The target is PTS sugar transporter subunit IIA from Streptococcus pneumoniae.

Target sequence: MQVSSYVQSSKINKFENNVFRQYFSKENFLICTESDKVNLLEKMVEGLSVGESNEFEQSLLYGIKQREELSSVVFSEKIAVPHPIQPFGTEGKVSVAICKDSLLWDNQSSHVQLVFLLSPSIYGNEGLATVTKKIVSLTENDELQNQLISCNNFEDFINIFEKIK

Starting nanobody, numbered sequentially along the chain: QVQLQESGGGLVQAGGSLRLSCAKSGRIRFFLSMGWFRQAPGKEREFVAAINWDGGSTNYADSVKGRFTILRDKGMNTAYLQMNSLEPEDTAVYYCAASFGWGGPLGDSRFWGQGTQVTVSS

In silico complex, binder last:
């Protein structure tokens, strides 16, 4: 492996990408088959609960509800970023759902196709800054949104998402 | 893109007051916390003050407690820093910051403004 020769040319970018990748996993990626937001959120949180306390699912779902009472988590026409009002996880994780036929998200008739559920860690979330920065950049780029929505597996998704600056 | 725009900086005599404001624009509708950092020449950027949107709780650096007050518009993405009893040591570029609020002061997922210069003459 020629690690040393490649590290010098992109050291800073590689460091940032390596840190953010630990928040994503194949096990927390799904193609949405749910027609209902609450059912989707429950499925996404169930996946995130692996390795967490018995109270994690209920706490995170309630935290997400509390957060939405303050304001919408729909970041753009196609993207929702549900997240709790406070951290509950022992690790920071992100669950991703792609809803190819779109999903009604709220009473304002918002329909979304990309759902990034952020579960912050109680111990610190510096790598989550990279994730949220990429999501914000994504909201301004329709082509990248369409490419991500067209993904059918985690590997294609993460390879595209990693390249978002 | 999220943009944070600071205003209200300037030159003031020691003992004087300034009020900084930070207005948010762009597609992101809500941050859980907003606040201020500052950077004096030759020093690292340091925390000044933060306010959480969910309960209005505040946090201050020891060096500004009792002199600075952070405020927010109810239901809006605007924060203010009222700076009283200014000292020459308060001279710095002041940066507005916003985050989703998890972790220490202003959390770990911070977005930054461009900065506004505050200069306190003796």
């Amino acid at each position: 492996m020629q690690v040393s020769s490649y590290v010098q040319s992109s050291k800073i970018n590689k460091f940032e990408n390596n840190v953010f990748r630990q928040y994503f996993s194949k096990e927390n990626f799904l193609i949405c088959t749910e027609s209902d937001k609450v059912n989707l959120l429950e499925k996404m949180v169930e996946g995130l609960s692996v390795g967490e306390s018995n109270e994690f699912e209920q706490s995170l779902l309630y935290g997400i509800k509390q957060r939405e009472e303050l304001s919408s988590v729909v970041f753009s026409e196609k993207i929702a970023v549900p997240h709790p009002i406070q951290p509950f996880g022992t690790e920071g994780k992100v669950s991703v759902a792609i809803c190819k036929d779109s999903l009604l998200w709220d009473n304002q008739s918002s329909h979304v196709q990309l759902v990034f559920l952020l579960s912050p860690s109680i111990y610190g979330n510096e790598g989550l800054a990279t994730v949220t920065k990429k999501i914000v950049s994504l909201t301004e780029n329709d082509e990248l949104q369409n490419q991500l929505i067209s993904c059918n597996n985690f590997e294609d998704f993460i390879n595209i998402f990693e390249k978002i600056k | 893109q999220v943009q944070l725009q600071e205003s209200g900086g300037g030159l003031v005599q020691a003992g004087g007051s300034l009020r900084l404001s930070c207005a948010k624009s762009g597609r992101i509708r809500f941050f859980l916390s907003m606040g201020w950092f500052r950077q004096a020449p030759g020093k690292e950027r340091e925390f000044v003050a933060a306010i959480n949107w969910d309960g209005g709780s505040t946090n201050y650096a020891d060096s500004v407690k009792g002199r600075f007050t952070i405020l927010r518009d109810k239901g809006m993405n605007t924060a203010y820093l009222q700076m009283n009893s200014l000292e020459p040591e308060d001279t710095a570029v002041y940066y507005c910051a916003a985050s989703f609020g998890w972790g220490g002061p202003l959390g770990d997922s911070r977005f930054w403004g461009q900065g506004t210069q505050v200069t306190v003459s003796s």

All structures and binding effects described here are computed, and none has been tested by experiment.

The first candidate carries W102M, and its predicted effect on binding is detrimental. The binder's CDR3 tryptophan rests against target H83, Q86, L118, P120 and L128 and hydrogen bonds to the backbone of P84. The variant cannot be placed reliably, but methionine probably lacks the broad ring and hydrogen bond donor this site favors.

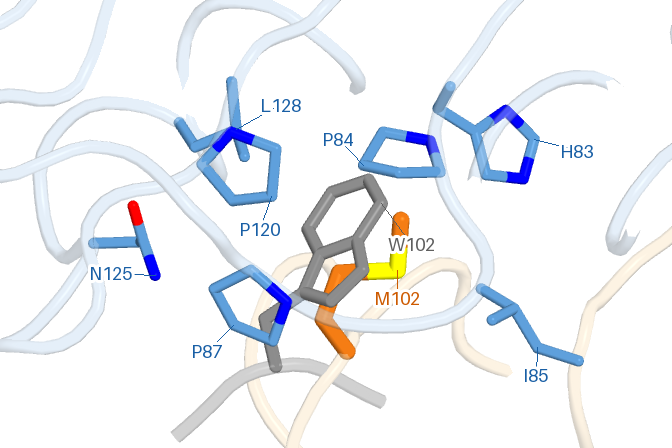
W102M near target H83, P84, P120 and L128, with the old side chain gray, the new one orange and target residues blue. Here and below, any dashes link polar atoms that lie close in one sampled model; the text goes by what most predictions agree on, which may be fewer bonds.

Introduced into the starting binder, D54K + D108L lowers the predicted affinity. Binder D54, in CDR2, only grazes target L70, while D108, in CDR3, hydrogen bonds to the backbone of target N125 beside the negatively charged E126. Leucine would remove the like charge but also that bond. Without a dependable model of the complex, neither substitution can be singled out.

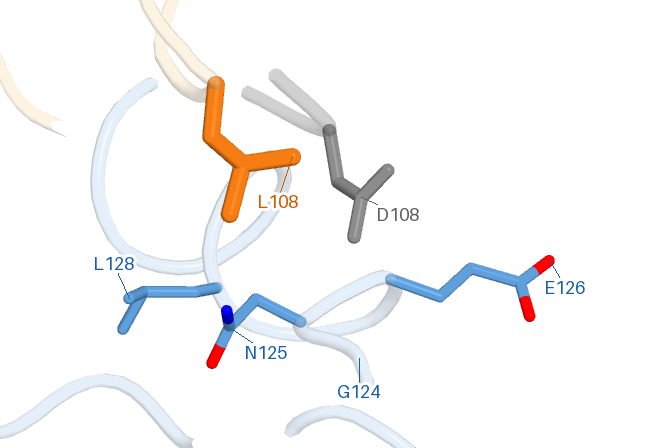
D108L beside target G124, N125, E126 and L128.

The binding prediction for L32D + F111W is a gain. In CDR1, L32 hardly reaches target R67, whereas aspartate forms a salt bridge with it and a hydrogen bond to target H83. In CDR3, W111 keeps phenylalanine's contacts with target K133 and V136 but loses T132. The charge pair is a plausible explanation, although either substitution may contribute. This candidate becomes the running best.

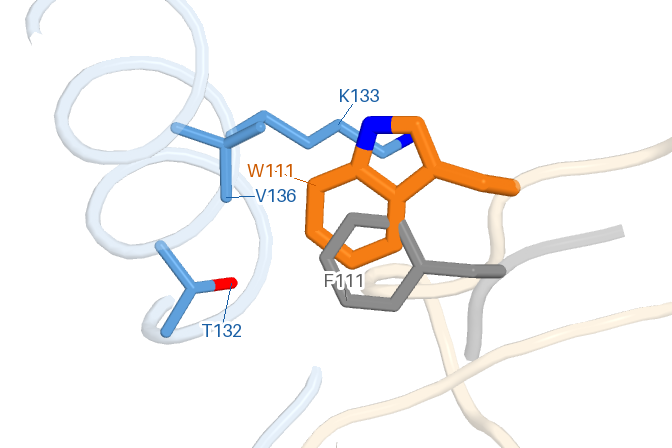
F111W with target T132, K133 and V136.

The modeled effect of R27H + R29K is unfavorable. Binder R27 hydrogen bonds to the backbone of target T139, contacts E140 and forms a salt bridge with D142. Its CDR1 neighbor R29 lies along target V74, F75 and S76, bonding backbone to backbone with F75. Both replacements make only glancing contact, suggesting that this stretch of the loop loses its hold.

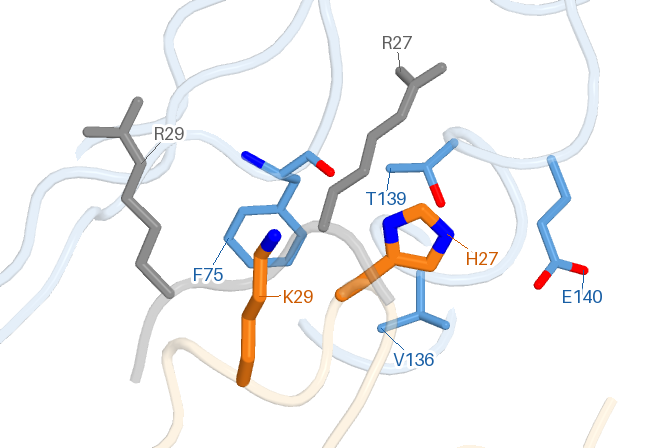
R27H + R29K near target F75, T139 and E140, with the old binder superimposed on the new pose.

Placed in CDR3, F100W gives a predicted affinity far below that of the running best. Tryptophan retains phenylalanine's packing against target F75 and V136 and adds T132, but binder R29 loses target V74, and binder S109 loses target A129. The larger ring may disturb the surrounding fit, though the contacts alone do not explain so large a drop.

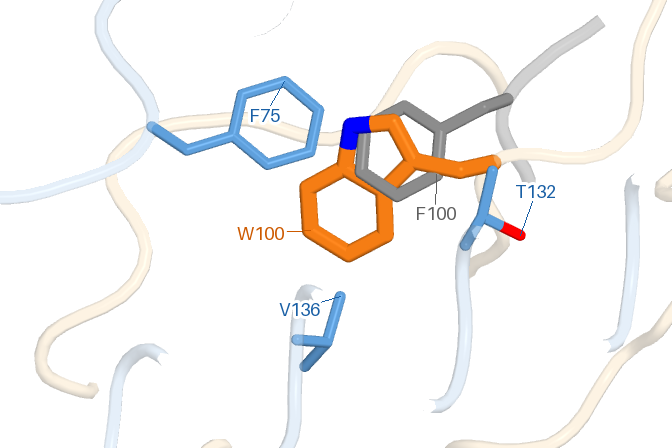
F100W among target F75, T132 and V136.

For R29P, the binding prediction is a large loss. Arginine supplies packing along target V74 to S76 and the backbone hydrogen bond with F75. Proline has no backbone NH and restricts loop shape, either of which could disrupt that pairing, but no trustworthy pose is available to check.

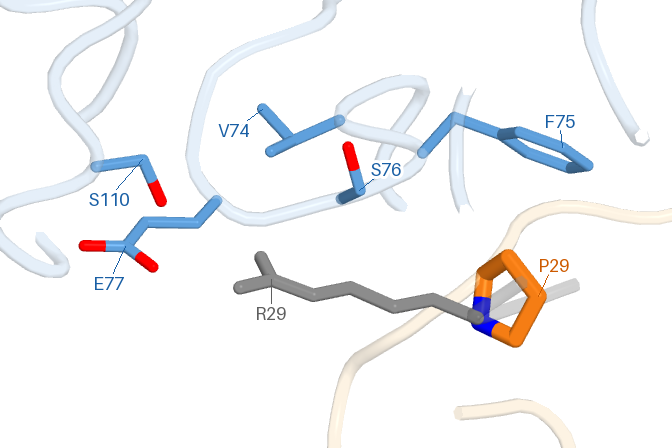
R29P alongside target V74, F75, S76 and E77.

The computed effect of R27N on binding is detrimental. Asparagine preserves the hydrogen bond to the backbone of target T139 and the contacts with E140, even adding a hydrogen bond there. The salt bridge to target D142 disappears, which suggests that arginine's reach and positive charge matter.

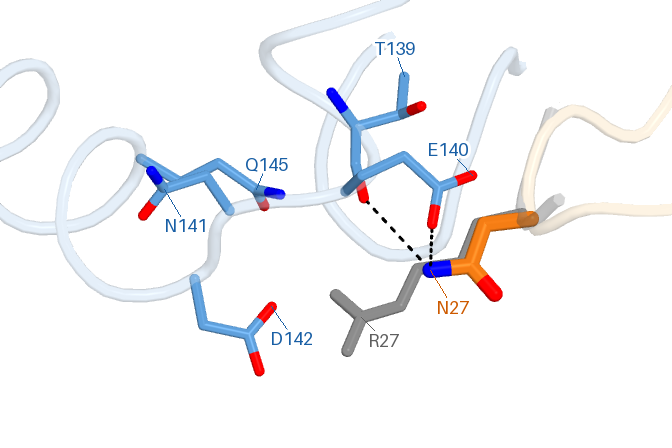
R27N near target T139, E140 and D142.

Introduced together, F30S + F100W sharply reduces the expected affinity. In CDR1, F30 nestles against target S72, V73, F75 and H83, whereas the small serine scarcely meets the surface. Binder W100 still contacts target F75 and V136, but the pose shifts. Lost aromatic packing may contribute, although F100W already fares very poorly alone.

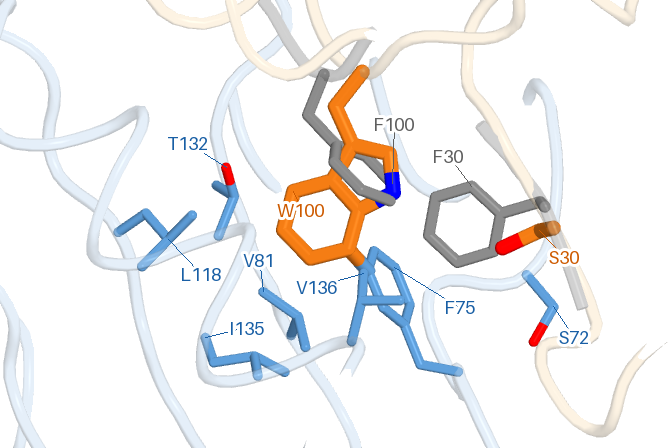
F30S + F100W with target S72, F75, V81 and V136.

The predicted result for R29K + F100S is a large loss of binding. Both original residues contact target F75, and the variant has no reliable pose. Lysine keeps the charge but lacks arginine's flat guanidinium group, while serine removes a ring from a hydrophobic patch. Their separate costs remain unknown.

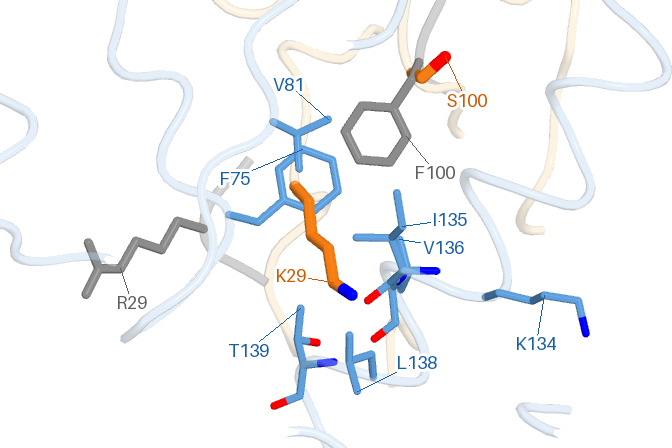
R29K + F100S superimposed on the earlier design's pose, near target F75, V81 and V136.

The effect of R29W on modeled binding is roughly neutral. Tryptophan maintains the packing against target V74, F75 and S76 and the backbone bond with F75, and also reaches E77. A positive charge therefore seems dispensable here when those contacts survive. The running best keeps R29.

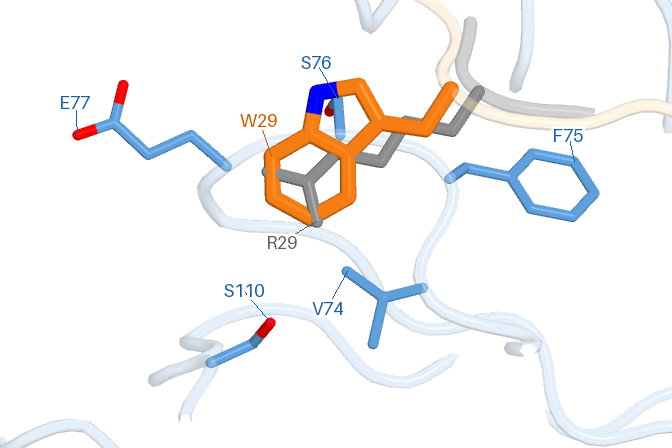
R29W alongside target V74, F75, S76 and E77.

Introduced into the binder, D108E improves the predicted affinity. Aspartate sits near the like charge of target E126, while glutamate lightly brushes N125, E126 and A129. Its extra methylene may let the carboxylate find a more comfortable position, though such faint contacts leave the reason uncertain. D108E joins L32D + F111W in the running best.

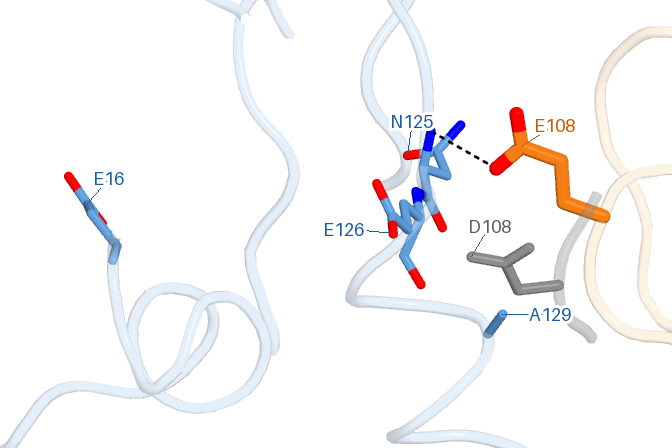
D108E beside target N125, E126 and A129.

The binding estimate for R29L + D32E is a steep loss. Binder R29 lines the target loop around F75, and binder D32 engages target R67 and H83. Branched leucine may fit that loop poorly, or glutamate may be too long for the polar contacts. The variant's placement is too uncertain to decide.

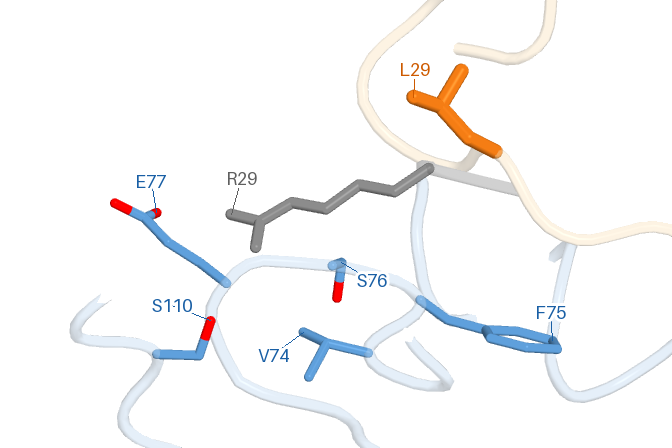
R29L near target V74, F75 and S76.

The predicted effect of D54A + G55T is strongly favorable. Alanine settles against target L70, which aspartate only skims, and a small nonpolar group plausibly suits that leucine better than a charge. Binder position 55 makes no consistent target contact before or after, though threonine could influence the shape of CDR2. Elsewhere, binder R27 gains a salt bridge to target E140, and packing around target V136 rearranges. The contributions cannot be separated, and both substitutions enter the running best.

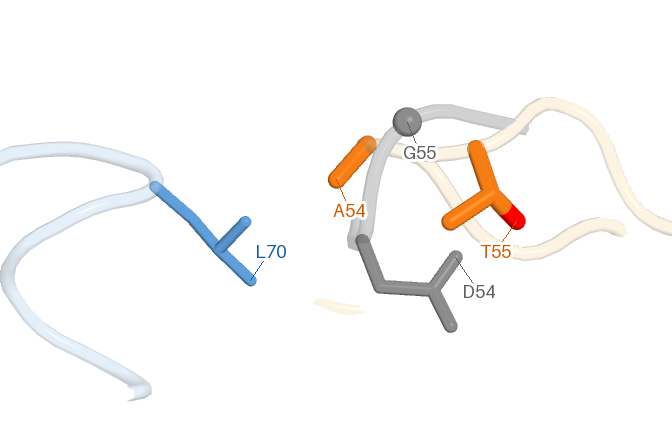
D54A + G55T with target L70.

The reversion W111F compromises the computed affinity. In the running best, W111 spans target F75, T132 and V136, whereas phenylalanine touches K133 and V136. Binder F100 also loses target V81 and H83. The larger ring appears to cover this patch better and may support neighboring packing, so W111 stays.

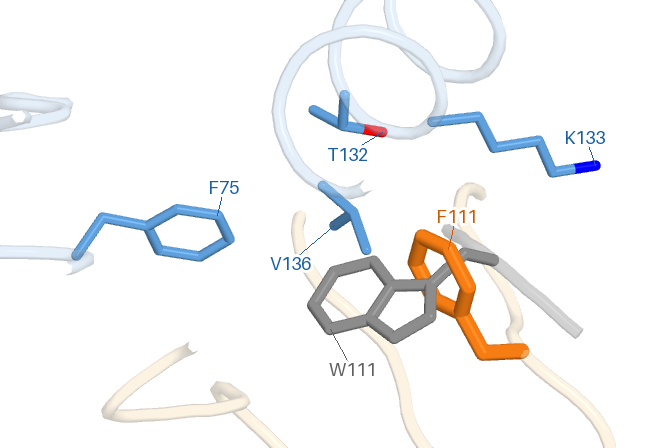
W111F among target F75, T132, K133 and V136.

The binding prediction for R29L + D32L is a large loss. Binder L29 makes no stable contact, giving up arginine's packing and backbone bond with target F75. Binder L32 still touches target R67 but cannot form the salt bridge or the hydrogen bond to H83. Binder R27 also loses its bonds to target E140, so CDR1 seems to loosen broadly.

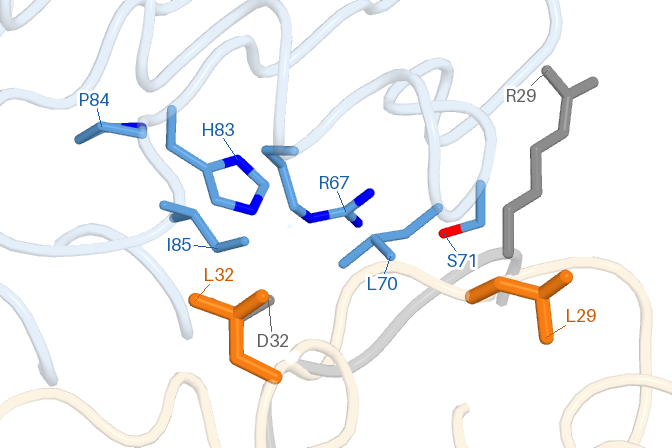
R29L + D32L near target R67, L70 and H83, with the old binder superimposed on the new pose.

The best design overall carries L32D + D54A + G55T + D108E + F111W and is predicted to bind far better than the starting nanobody.

Final sequence: QVQLQESGGGLVQAGGSLRLSCAKSGRIRFFDSMGWFRQAPGKEREFVAAINWATGSTNYADSVKGRFTILRDKGMNTAYLQMNSLEPEDTAVYYCAASFGWGGPLGESRWWGQGTQVTVSS

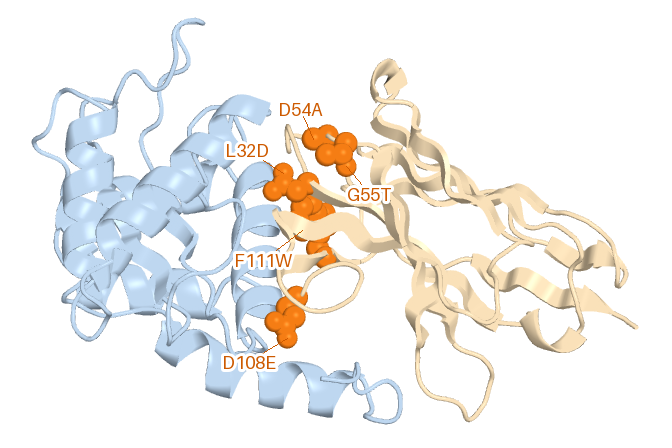
The final complex, with the target pale blue, the binder pale orange and side chains that differ from the start as orange spheres.

The predictions favor a binder with an aromatic core: F30, F100 and W111 around target F75, and W102 against target H83, P120 and L128. Ring size depends on the site, with phenylalanine preferred at binder position 100 and tryptophan at 111. Around this core, they favor arginine at 27 for target E140 and D142, and aspartate at 32 for target R67 and H83. Binder position 29 accepts arginine or tryptophan, both of which preserve the backbone pairing with target F75.

The models also prefer binder A54, accompanied by T55, beside target L70, and glutamate at 108, which in the final complex hydrogen bonds to target N125. They argue against proline at binder position 29, tryptophan at 100, methionine at 102 and loss of the charge at 27, as well as combinations that strip CDR1 of its packing and salt bridges.